Engineer: A tryptophan sits on a helix in the site on our target, an antibiotic biosynthesis monooxygenase from Bacillaceae, and the binder is a minibinder of 86 residues.

The target sequence is: MFINQANFEGDKFNEDKIIEKIKNTIDQTKDVQGLLALECWKKKRNELVEYVLVTKWTTKKEFITWLSREEHVNEHKEMNKQEKQGISENRIFKKTIFQYEGVEVTEL

The starting design is: GSSEELARVLRSALQRRIDARFPDIRLESLEARLERLGDDRYVHIRIVLERRNGEQVQPMIYEVSGEVDREKVLEDGLAFALQALQ

Predicted structure:
């Protein structure tokens, strides 16, 4: 079992864009082969917000297959319908990745 | 150094993916830095894409960091670059 943890950290001003990014990612995982579970966590800070998207997979290979799929590169389609924003939205968040092998507690 | 070679390989691979599918998106830059902390290896990747909408060009900046297997730096690095765009 393979666990991918993606931590999104950004300014509170950009929280809605972080949420939109995570929602799009969750939508793109619908009915994906090998996905066992997902959850999302939030942490408040002074001027920063942190969101954590955790996805659990049967194997790392299935995660990489999903990650390499054609559809996730289609994000630009939605920008044609949105209003332009200032340069500050160009750097909305940074992402830090942690990966784990899943261990069943009953097998310890 | 090894950071520059990693950046060249990742840039080439990511460029091919973008060019094949998205004529209105251009890879402006990809920077990669390998960091050593004892036996651990981390990669830090910054990607700048540019989207053309008529004559307007809007930069999109993606940053990702993660720990890499020292024997799979290129494979893990490419996966992290793809995750930056996810």
């Amino acid at each position: 079992m393979f666990i991918n943890q993606a931590n999104f950290e950004g300014d509170k001003f950009n929280e809605d864009k972080i949420i939109e990014k995570i929602k799009n990612t969750i939508d793109q995982t619908k009915d994906v082969q090998g996905l066992l579970a997902l959850e999302c966590w939030k942490k408040k800070r002074n001027e920063l917000v942190e969101y954590v998207l955790v996805t659990k997979w049967t194997t790392k290979k299935e995660f990489i297959t999903w990650l390499s799929r054609e559809e996730h590169v289609n994000e630009h389609k939605e920008m044609n319908k949105q209003e332009k924003q200032g340069i500050s939205e160009n750097r909305i968040f940074k992402k830090t990745i942690f990966q784990y092998e899943g261990v069943e507690v009953t097998e310890l | 150094g090894s950071s520059e070679e990693l950046a060249r390989v990742l840039r080439s691979a990511l460029q091919r993916r973008i060019d094949a599918r998205f004529p209105d998106i251009r890879l402006e830059s990809l920077e990669a830095r390998l960091e050593r902390l004892g036996d651990d290896r981390y990669v830090h990747i910054r990607i700048v894409l540019e989207r053309r909408n008529g004559e307007q060009v809007q930069p999109m900046i993606y940053e990702v960091s993660g720990e890499v297997d020292r024997e799979k730096v290129l494979e893990d690095g490419l996966a992290f670059a793809l995750q930056a765009l996810q």

How does the binder sit?

Analyst: Its third strand pairs with the target's strand at Lys95 and Ile97, while its second helix and tail lie against the target helix bearing that tryptophan, Trp66. All structures and binding effects here are computed, and would take experiments to confirm.

Engineer: Take Q56R. Binder Gln56 is in a loop, with no lasting target contact.

Analyst: Predicted binding is greatly reduced, and the binder has no reliable placement. The old contacts offer no explanation.

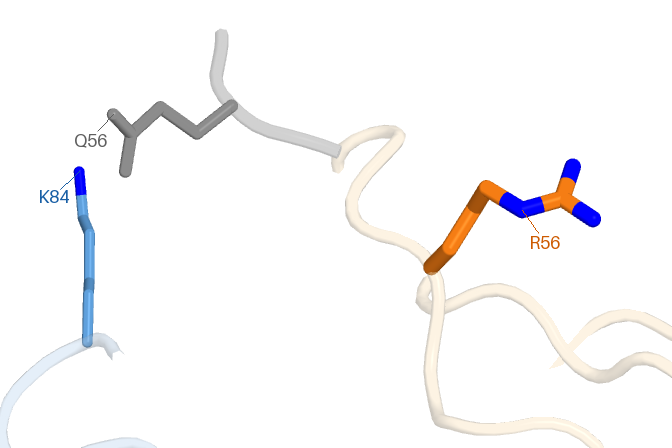
Q56R overlaid on the earlier pose near target Lys84, with the old side chain gray, the new one orange and target residues blue. Here and below, any dashes link polar atoms that lie close in one sampled model; the discussion ignores those that don't recur across predictions.

Engineer: What about E67P? Binder Glu67, in the third strand, just grazes target Ile97.

Analyst: That brings a predicted loss and an uncertain pose. Proline restricts the backbone, which may be awkward for the strand in this design.

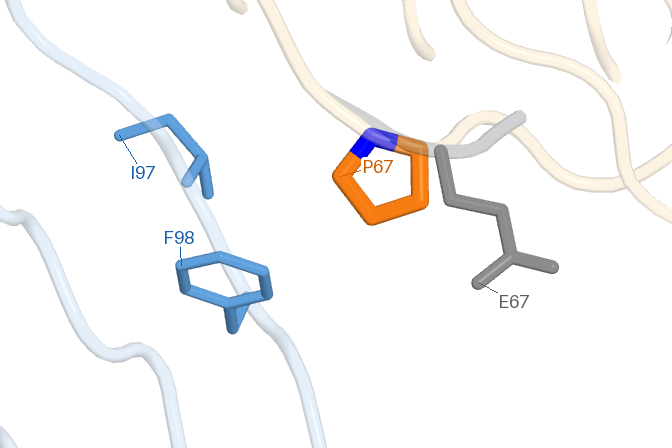
E67P overlaid on the earlier pose, with target Ile97 and Phe98.

Engineer: And E63R? Binder Glu63 forms a salt bridge with target Arg91 and pairs its backbone with target Lys95.

Analyst: The predicted loss is large, with no trustworthy pose. Reversing the charge probably sets up repulsion from that positive patch.

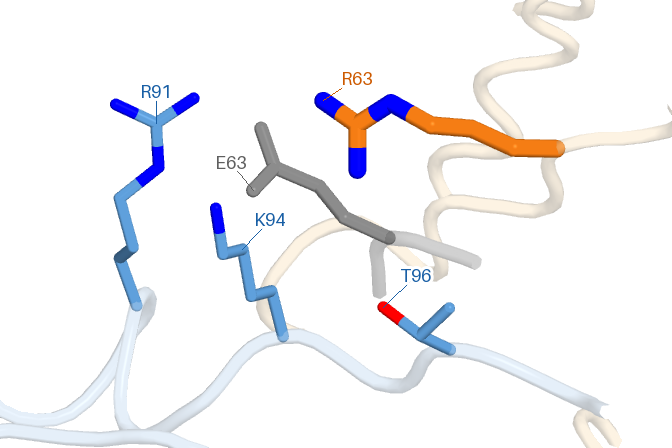
E63R overlaid on the earlier pose, with target Arg91, Lys94 and Thr96.

Engineer: D24V changes a binder loop aspartate that makes no consistent target contact. What happens?

Analyst: Predicted binding is essentially unchanged, so Asp24 stays. Valine finds no partner either. The bridge from binder Glu63 to target Arg91 disappears, suggesting it is dispensable.

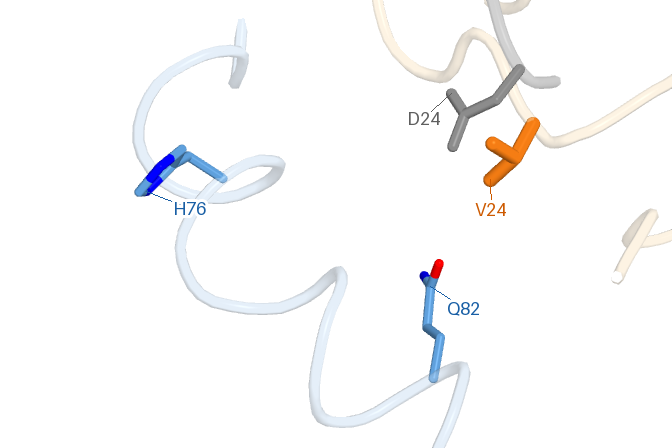
D24V, with target His76 and Gln82.

Engineer: How about V64Q? Binder Val64, in the third strand, rests against target Lys95 and Ile97.

Analyst: Predicted binding is sharply reduced, and the pose becomes doubtful. A compact, strand-favoring side chain probably fits here better than a longer, polar one.

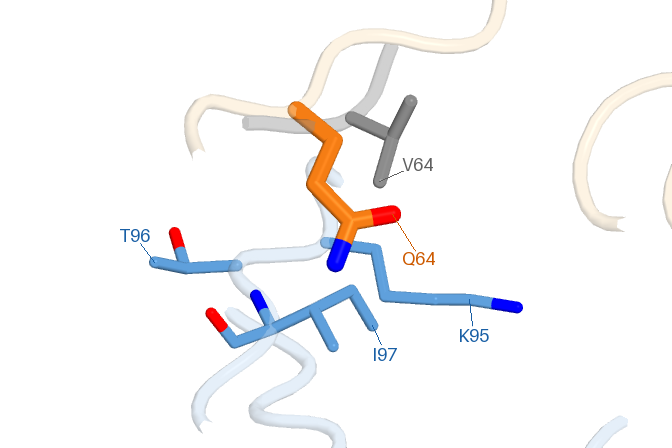
V64Q overlaid on the earlier pose, with target Lys95, Thr96 and Ile97.

Engineer: In R51L, the old residue is a second-strand arginine that lies against target His76 and hydrogen-bonds to its backbone and to target Asn80.

Analyst: A large predicted loss follows, without a dependable pose. Leucine's side chain cannot donate those hydrogen bonds, which likely matters against this polar stretch of helix.

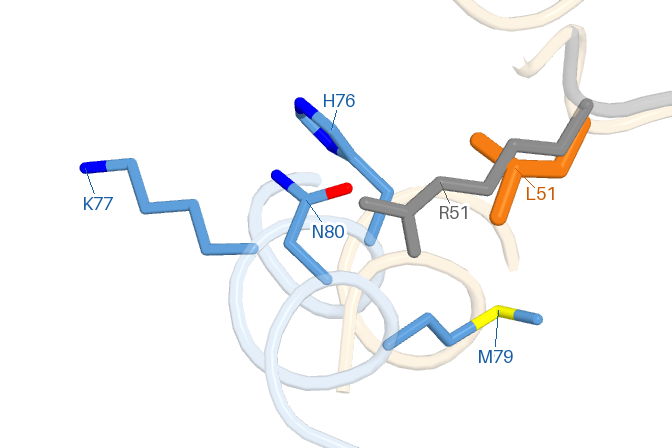
R51L overlaid on the earlier pose, with target His76, Lys77, Met79 and Asn80.

Engineer: What of Q86N? The binder's terminal glutamine hydrogen-bonds to target Gln28 and Arg69, and through its backbone to Thr25, while touching Trp66 and His72.

Analyst: Predicted binding is reduced. Asparagine makes only a backbone hydrogen bond, to target Lys21, presumably because it is too short for the old partners. Elsewhere, binder Arg51 gains a salt bridge to target Glu83, and binder Arg17 loses its bond to target Ser68.

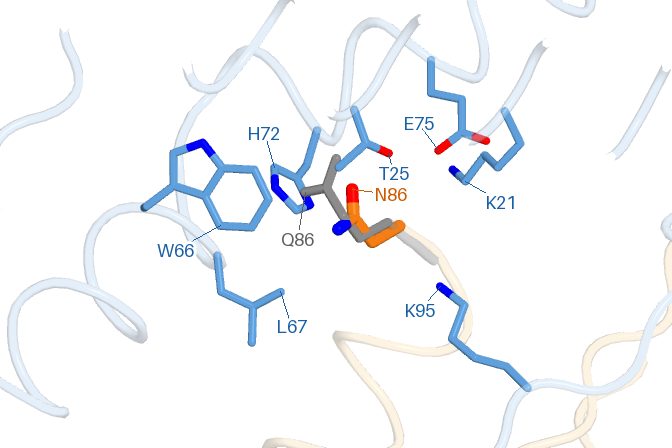
Q86N, with target residues including Lys21, Thr25, Trp66 and His72.

Engineer: And D76Q? Binder Asp76, in the second helix, has a salt bridge to target Lys60.

Analyst: It gives a predicted loss and an unsettled pose. Neutral glutamine cannot form that bridge, so the charge probably helps position the helix.

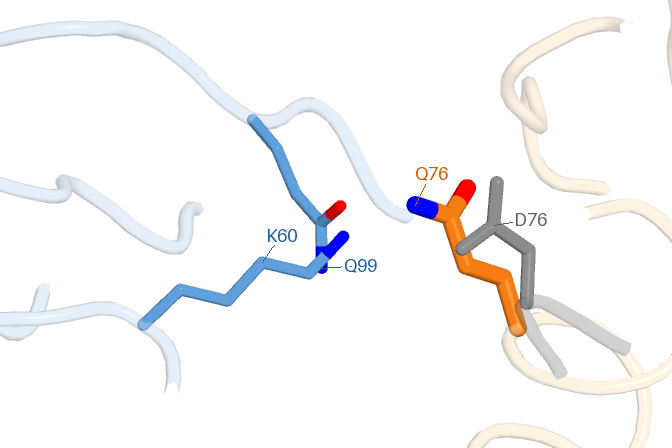
D76Q overlaid on the earlier pose, with target Lys60 and Gln99.

Engineer: Further along that helix, binder Leu82 leans on target Leu67. What does L82Y do?

Analyst: Predicted binding is heavily reduced, and no convincing pose emerges. Tyrosine may be too bulky and polar for this meeting of leucines.

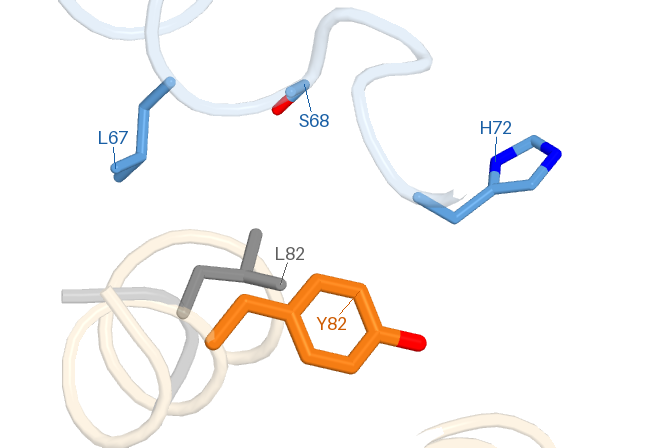
L82Y, with target Leu67, Ser68 and His72.

Engineer: What about A79I? Binder Ala79, on the same helix, only brushes target Ile64 and Leu67.

Analyst: Predicted binding is improved, making this the best design so far. Isoleucine settles against target Ile64, likely filling hydrophobic space that alanine leaves open. The pose shifts, and binder Arg17 loses its bond to target Ser68.

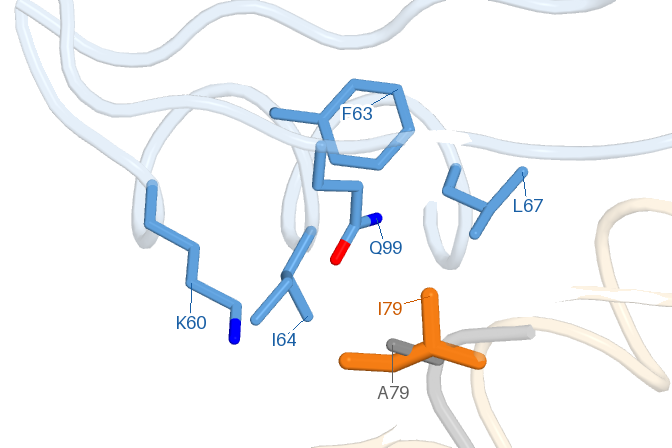
A79I, with target Lys60, Phe63, Ile64, Leu67 and Gln99.

Engineer: With Ile79 in place, consider E63W and V64I together. Binder Glu63 now touches target Asn90, and binder Val64 still meets target Lys95 and Ile97.

Analyst: The pair causes a large predicted loss and leaves the placement uncertain. Extra bulk may crowd the paired strands, but neither mutation can be singled out.

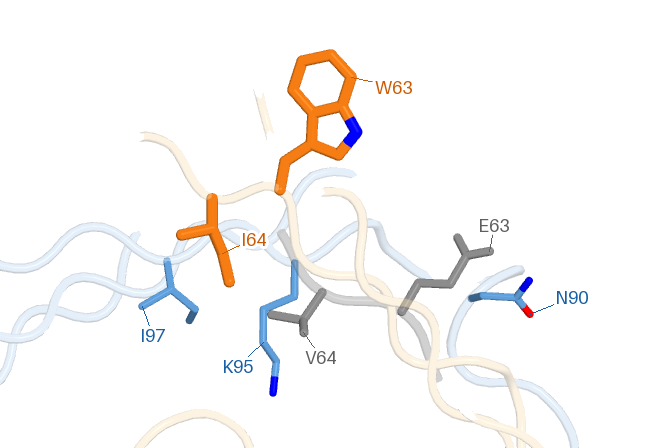
E63W and V64I overlaid on the earlier pose, with target Asn90, Lys95 and Ile97.

Engineer: And Y42W? Binder Tyr42, in the second strand, has no persistent target contact.

Analyst: This is a predicted gain, and Trp42 is carried forward. Its larger ring reaches target Thr96 and Phe98, probably covering strand surface that tyrosine misses.

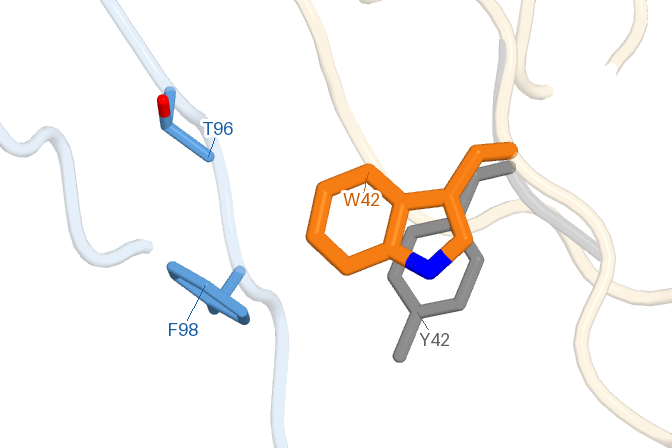
Y42W, with target Thr96 and Phe98.

Engineer: How does R17H fare? In the best design so far, binder Arg17 in the first helix again touches target Ser68 and hydrogen-bonds to its backbone.

Analyst: Predicted binding is improved, so His17 is kept. Histidine touches target Ser68 without the hydrogen bond. Binder Arg21 gives up its salt bridge to target Glu70 and bonds to the backbone of target Ser68 and Arg69. The shorter residue may make room for it.

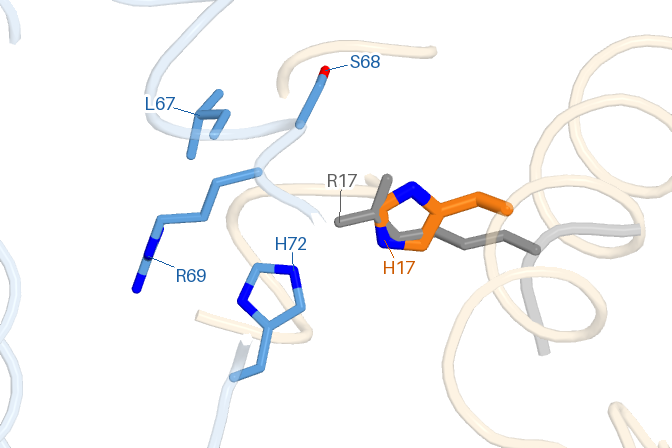
R17H, with target Leu67, Ser68, Arg69 and His72.

Engineer: What about F22H? This binder loop phenylalanine nestles against target His72, Glu75 and His76.

Analyst: The result is a predicted loss. Histidine holds no stable contact, binder Arg21 loses its bond to target Arg69, and binder Arg51 lets go of target Asn80 and Glu83. The larger, nonpolar ring seems to steady this region.

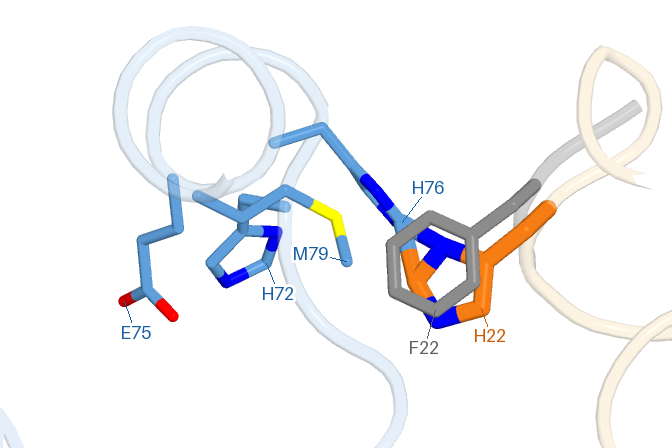
F22H, with target His72, Glu75, His76 and Met79.

Engineer: Take I61T with L82R. Binder Ile61, in the third strand, lies against target Ser88 and Asn90 and hydrogen-bonds to both through its backbone. Binder Leu82 now only skims target Leu67 and Ser68.

Analyst: Predicted binding is greatly reduced. Threonine merely grazes target Asn90 and Arg91, while arginine lies against target Leu67. Binder His17 and Arg21 both leave target Ser68. Losing the bonds at position 61 may be costly, but the two effects cannot be separated.

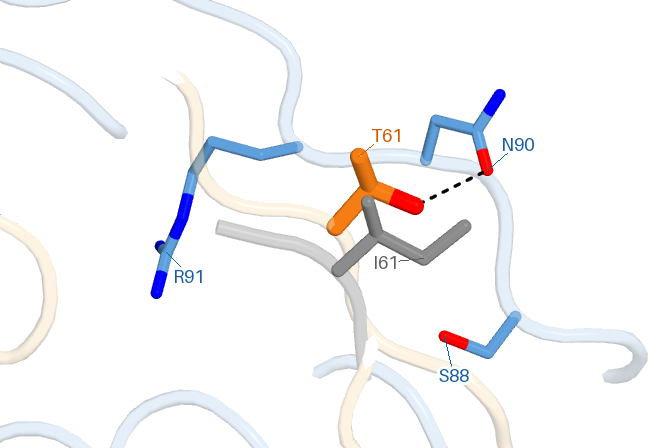
I61T, with target Ser88, Asn90 and Arg91.

Engineer: And M60W with E67P? In the binder's third strand, Met60 touches target Met79, and Glu67 makes glancing contact with target Ile97.

Analyst: Together they give a predicted gain and become the best design so far. Tryptophan covers target Met79 and Glu83 and hydrogen-bonds to the Met79 backbone, while proline meets target Phe98. Binder Asp24 gains a bond to target His76, though binder His17 and Phe80 leave target Ser68 and Gln99, respectively. E67P alone gave a predicted loss, hinting that tryptophan drives the gain, but the surrounding design has changed since.

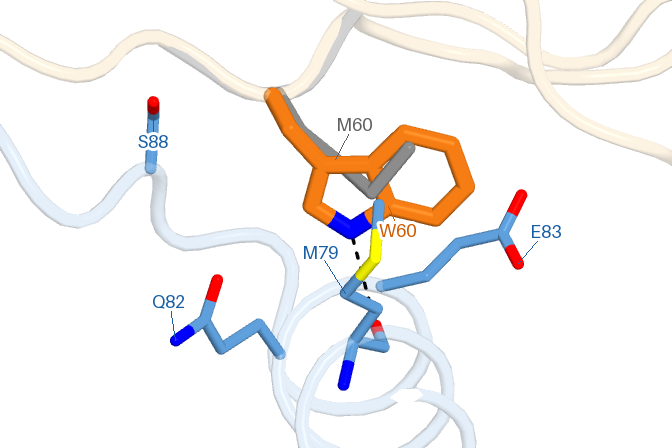
M60W, with target Met79, Gln82, Glu83 and Ser88.

Engineer: What of R46D with F80E? Binder Arg46, in the second strand, hardly reaches target Asn90, and binder Phe80, in the second helix, rests on target Ile97.

Analyst: There is a large predicted loss. The binder adopts a different pose, with aspartate bonding to target His76 and Asn80 and glutamate finding no regular partner. Replacing a hydrophobic contact with a charge is a plausible cause, though either mutation could be responsible.

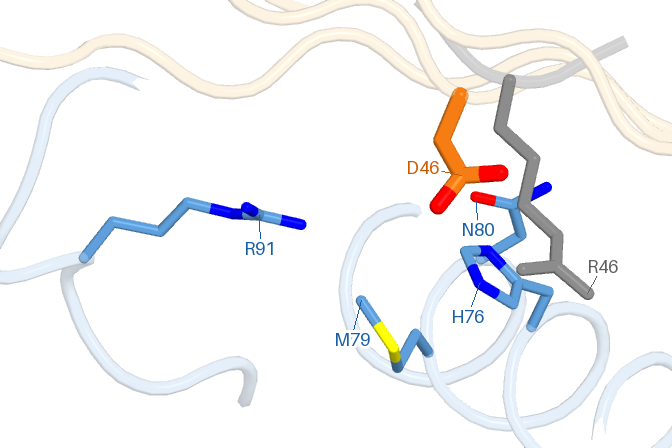
R46D, with the old binder overlaid on the new pose near target His76, Met79, Asn80 and Arg91.

Engineer: How about Y62F with E75D? Binder Tyr62, in the third strand, touches target Glu89, and binder Glu75, in the second helix, forms a salt bridge with target Lys60.

Analyst: Predicted binding is about level, and neither is kept. Phenylalanine touches target Met79 as well as Glu89, the shorter aspartate loses the bridge, and binder Gln86 gains a backbone bond to target Thr25. These effects may cancel, or each may be small.

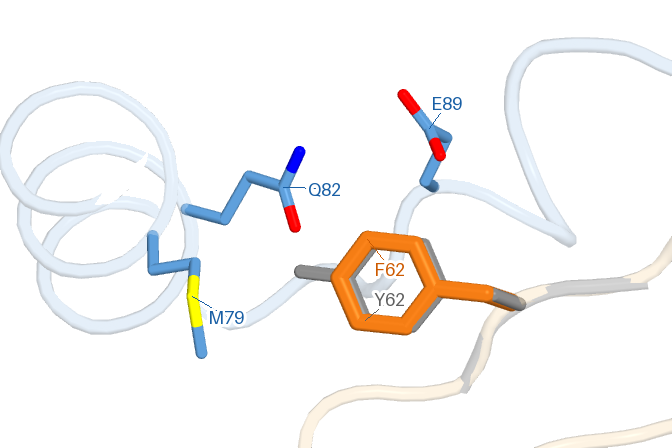
Y62F, with target Met79, Gln82 and Glu89.

Engineer: And W60F? Binder Trp60 lies across target Met79 and Glu83, hydrogen-bonding to the Met79 backbone.

Analyst: Predicted binding is strongly reduced, with no credible pose. Phenylalanine lacks the indole NH that can donate this bond. Methionine lacks it too and is tolerated in earlier designs, so the rigid phenyl ring may also fit poorly.

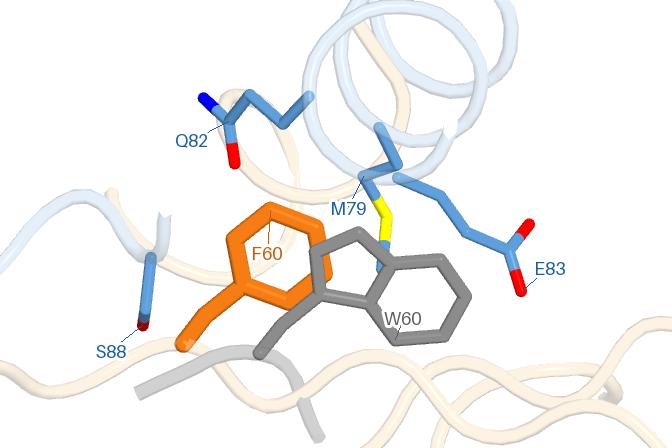
W60F overlaid on the earlier pose, with target Met79, Gln82, Glu83 and Ser88.

Engineer: Which design is best overall?

Analyst: The one carrying R17H, Y42W, M60W, E67P and A79I. Its predicted binding is greatly improved over the start, and its interface is modelled with confidence.

Its sequence is: GSSEELARVLRSALQRHIDARFPDIRLESLEARLERLGDDRWVHIRIVLERRNGEQVQPWIYEVSGPVDREKVLEDGLIFALQALQ

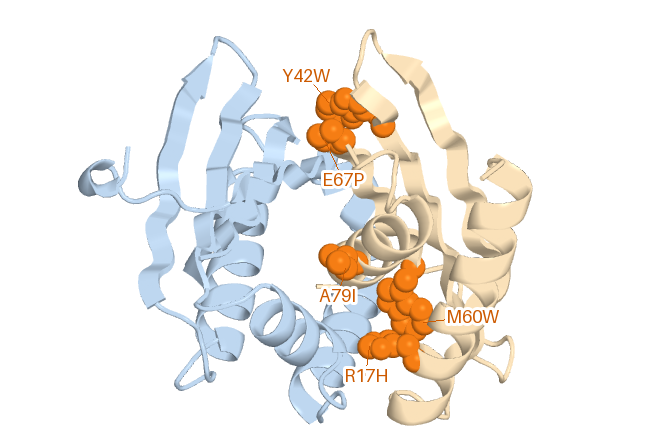
The whole final complex, with the target pale blue, the binder pale orange and side chains that differ from the start as orange spheres.

Engineer: So what does this target want from a binder?

Analyst: The predictions favor a strand that hydrogen-bonds to target Asn90 through binder Ile61 and to target Lys95 and Ile97 through binder Ser65, with compact Val64 between them. They favor hydrophobic residues at binder positions 79, 80 and 82, facing target Ile64, Ile97 and Leu67, and large aromatics around the edges: binder Trp42 on target Thr96 and Phe98, binder Trp60 on target Met79, and binder Phe22 by target His76.

Polar positions appear to need the right charge and reach: binder Asp76 for target Lys60, binder Arg51 for target Asn80 and Glu83, and binder Gln86 for target Gln28 and Arg69 beside Trp66. Histidine is preferred to arginine at binder position 17.

On the binder, the predictions argue against arginine at 56 or 63, glutamine at 64, tyrosine at 82 and phenylalanine at 60. They also discourage removing the charge at 51 or 76, or shortening the side chain at 86. Proline at 67 is supported only in the company of Trp60.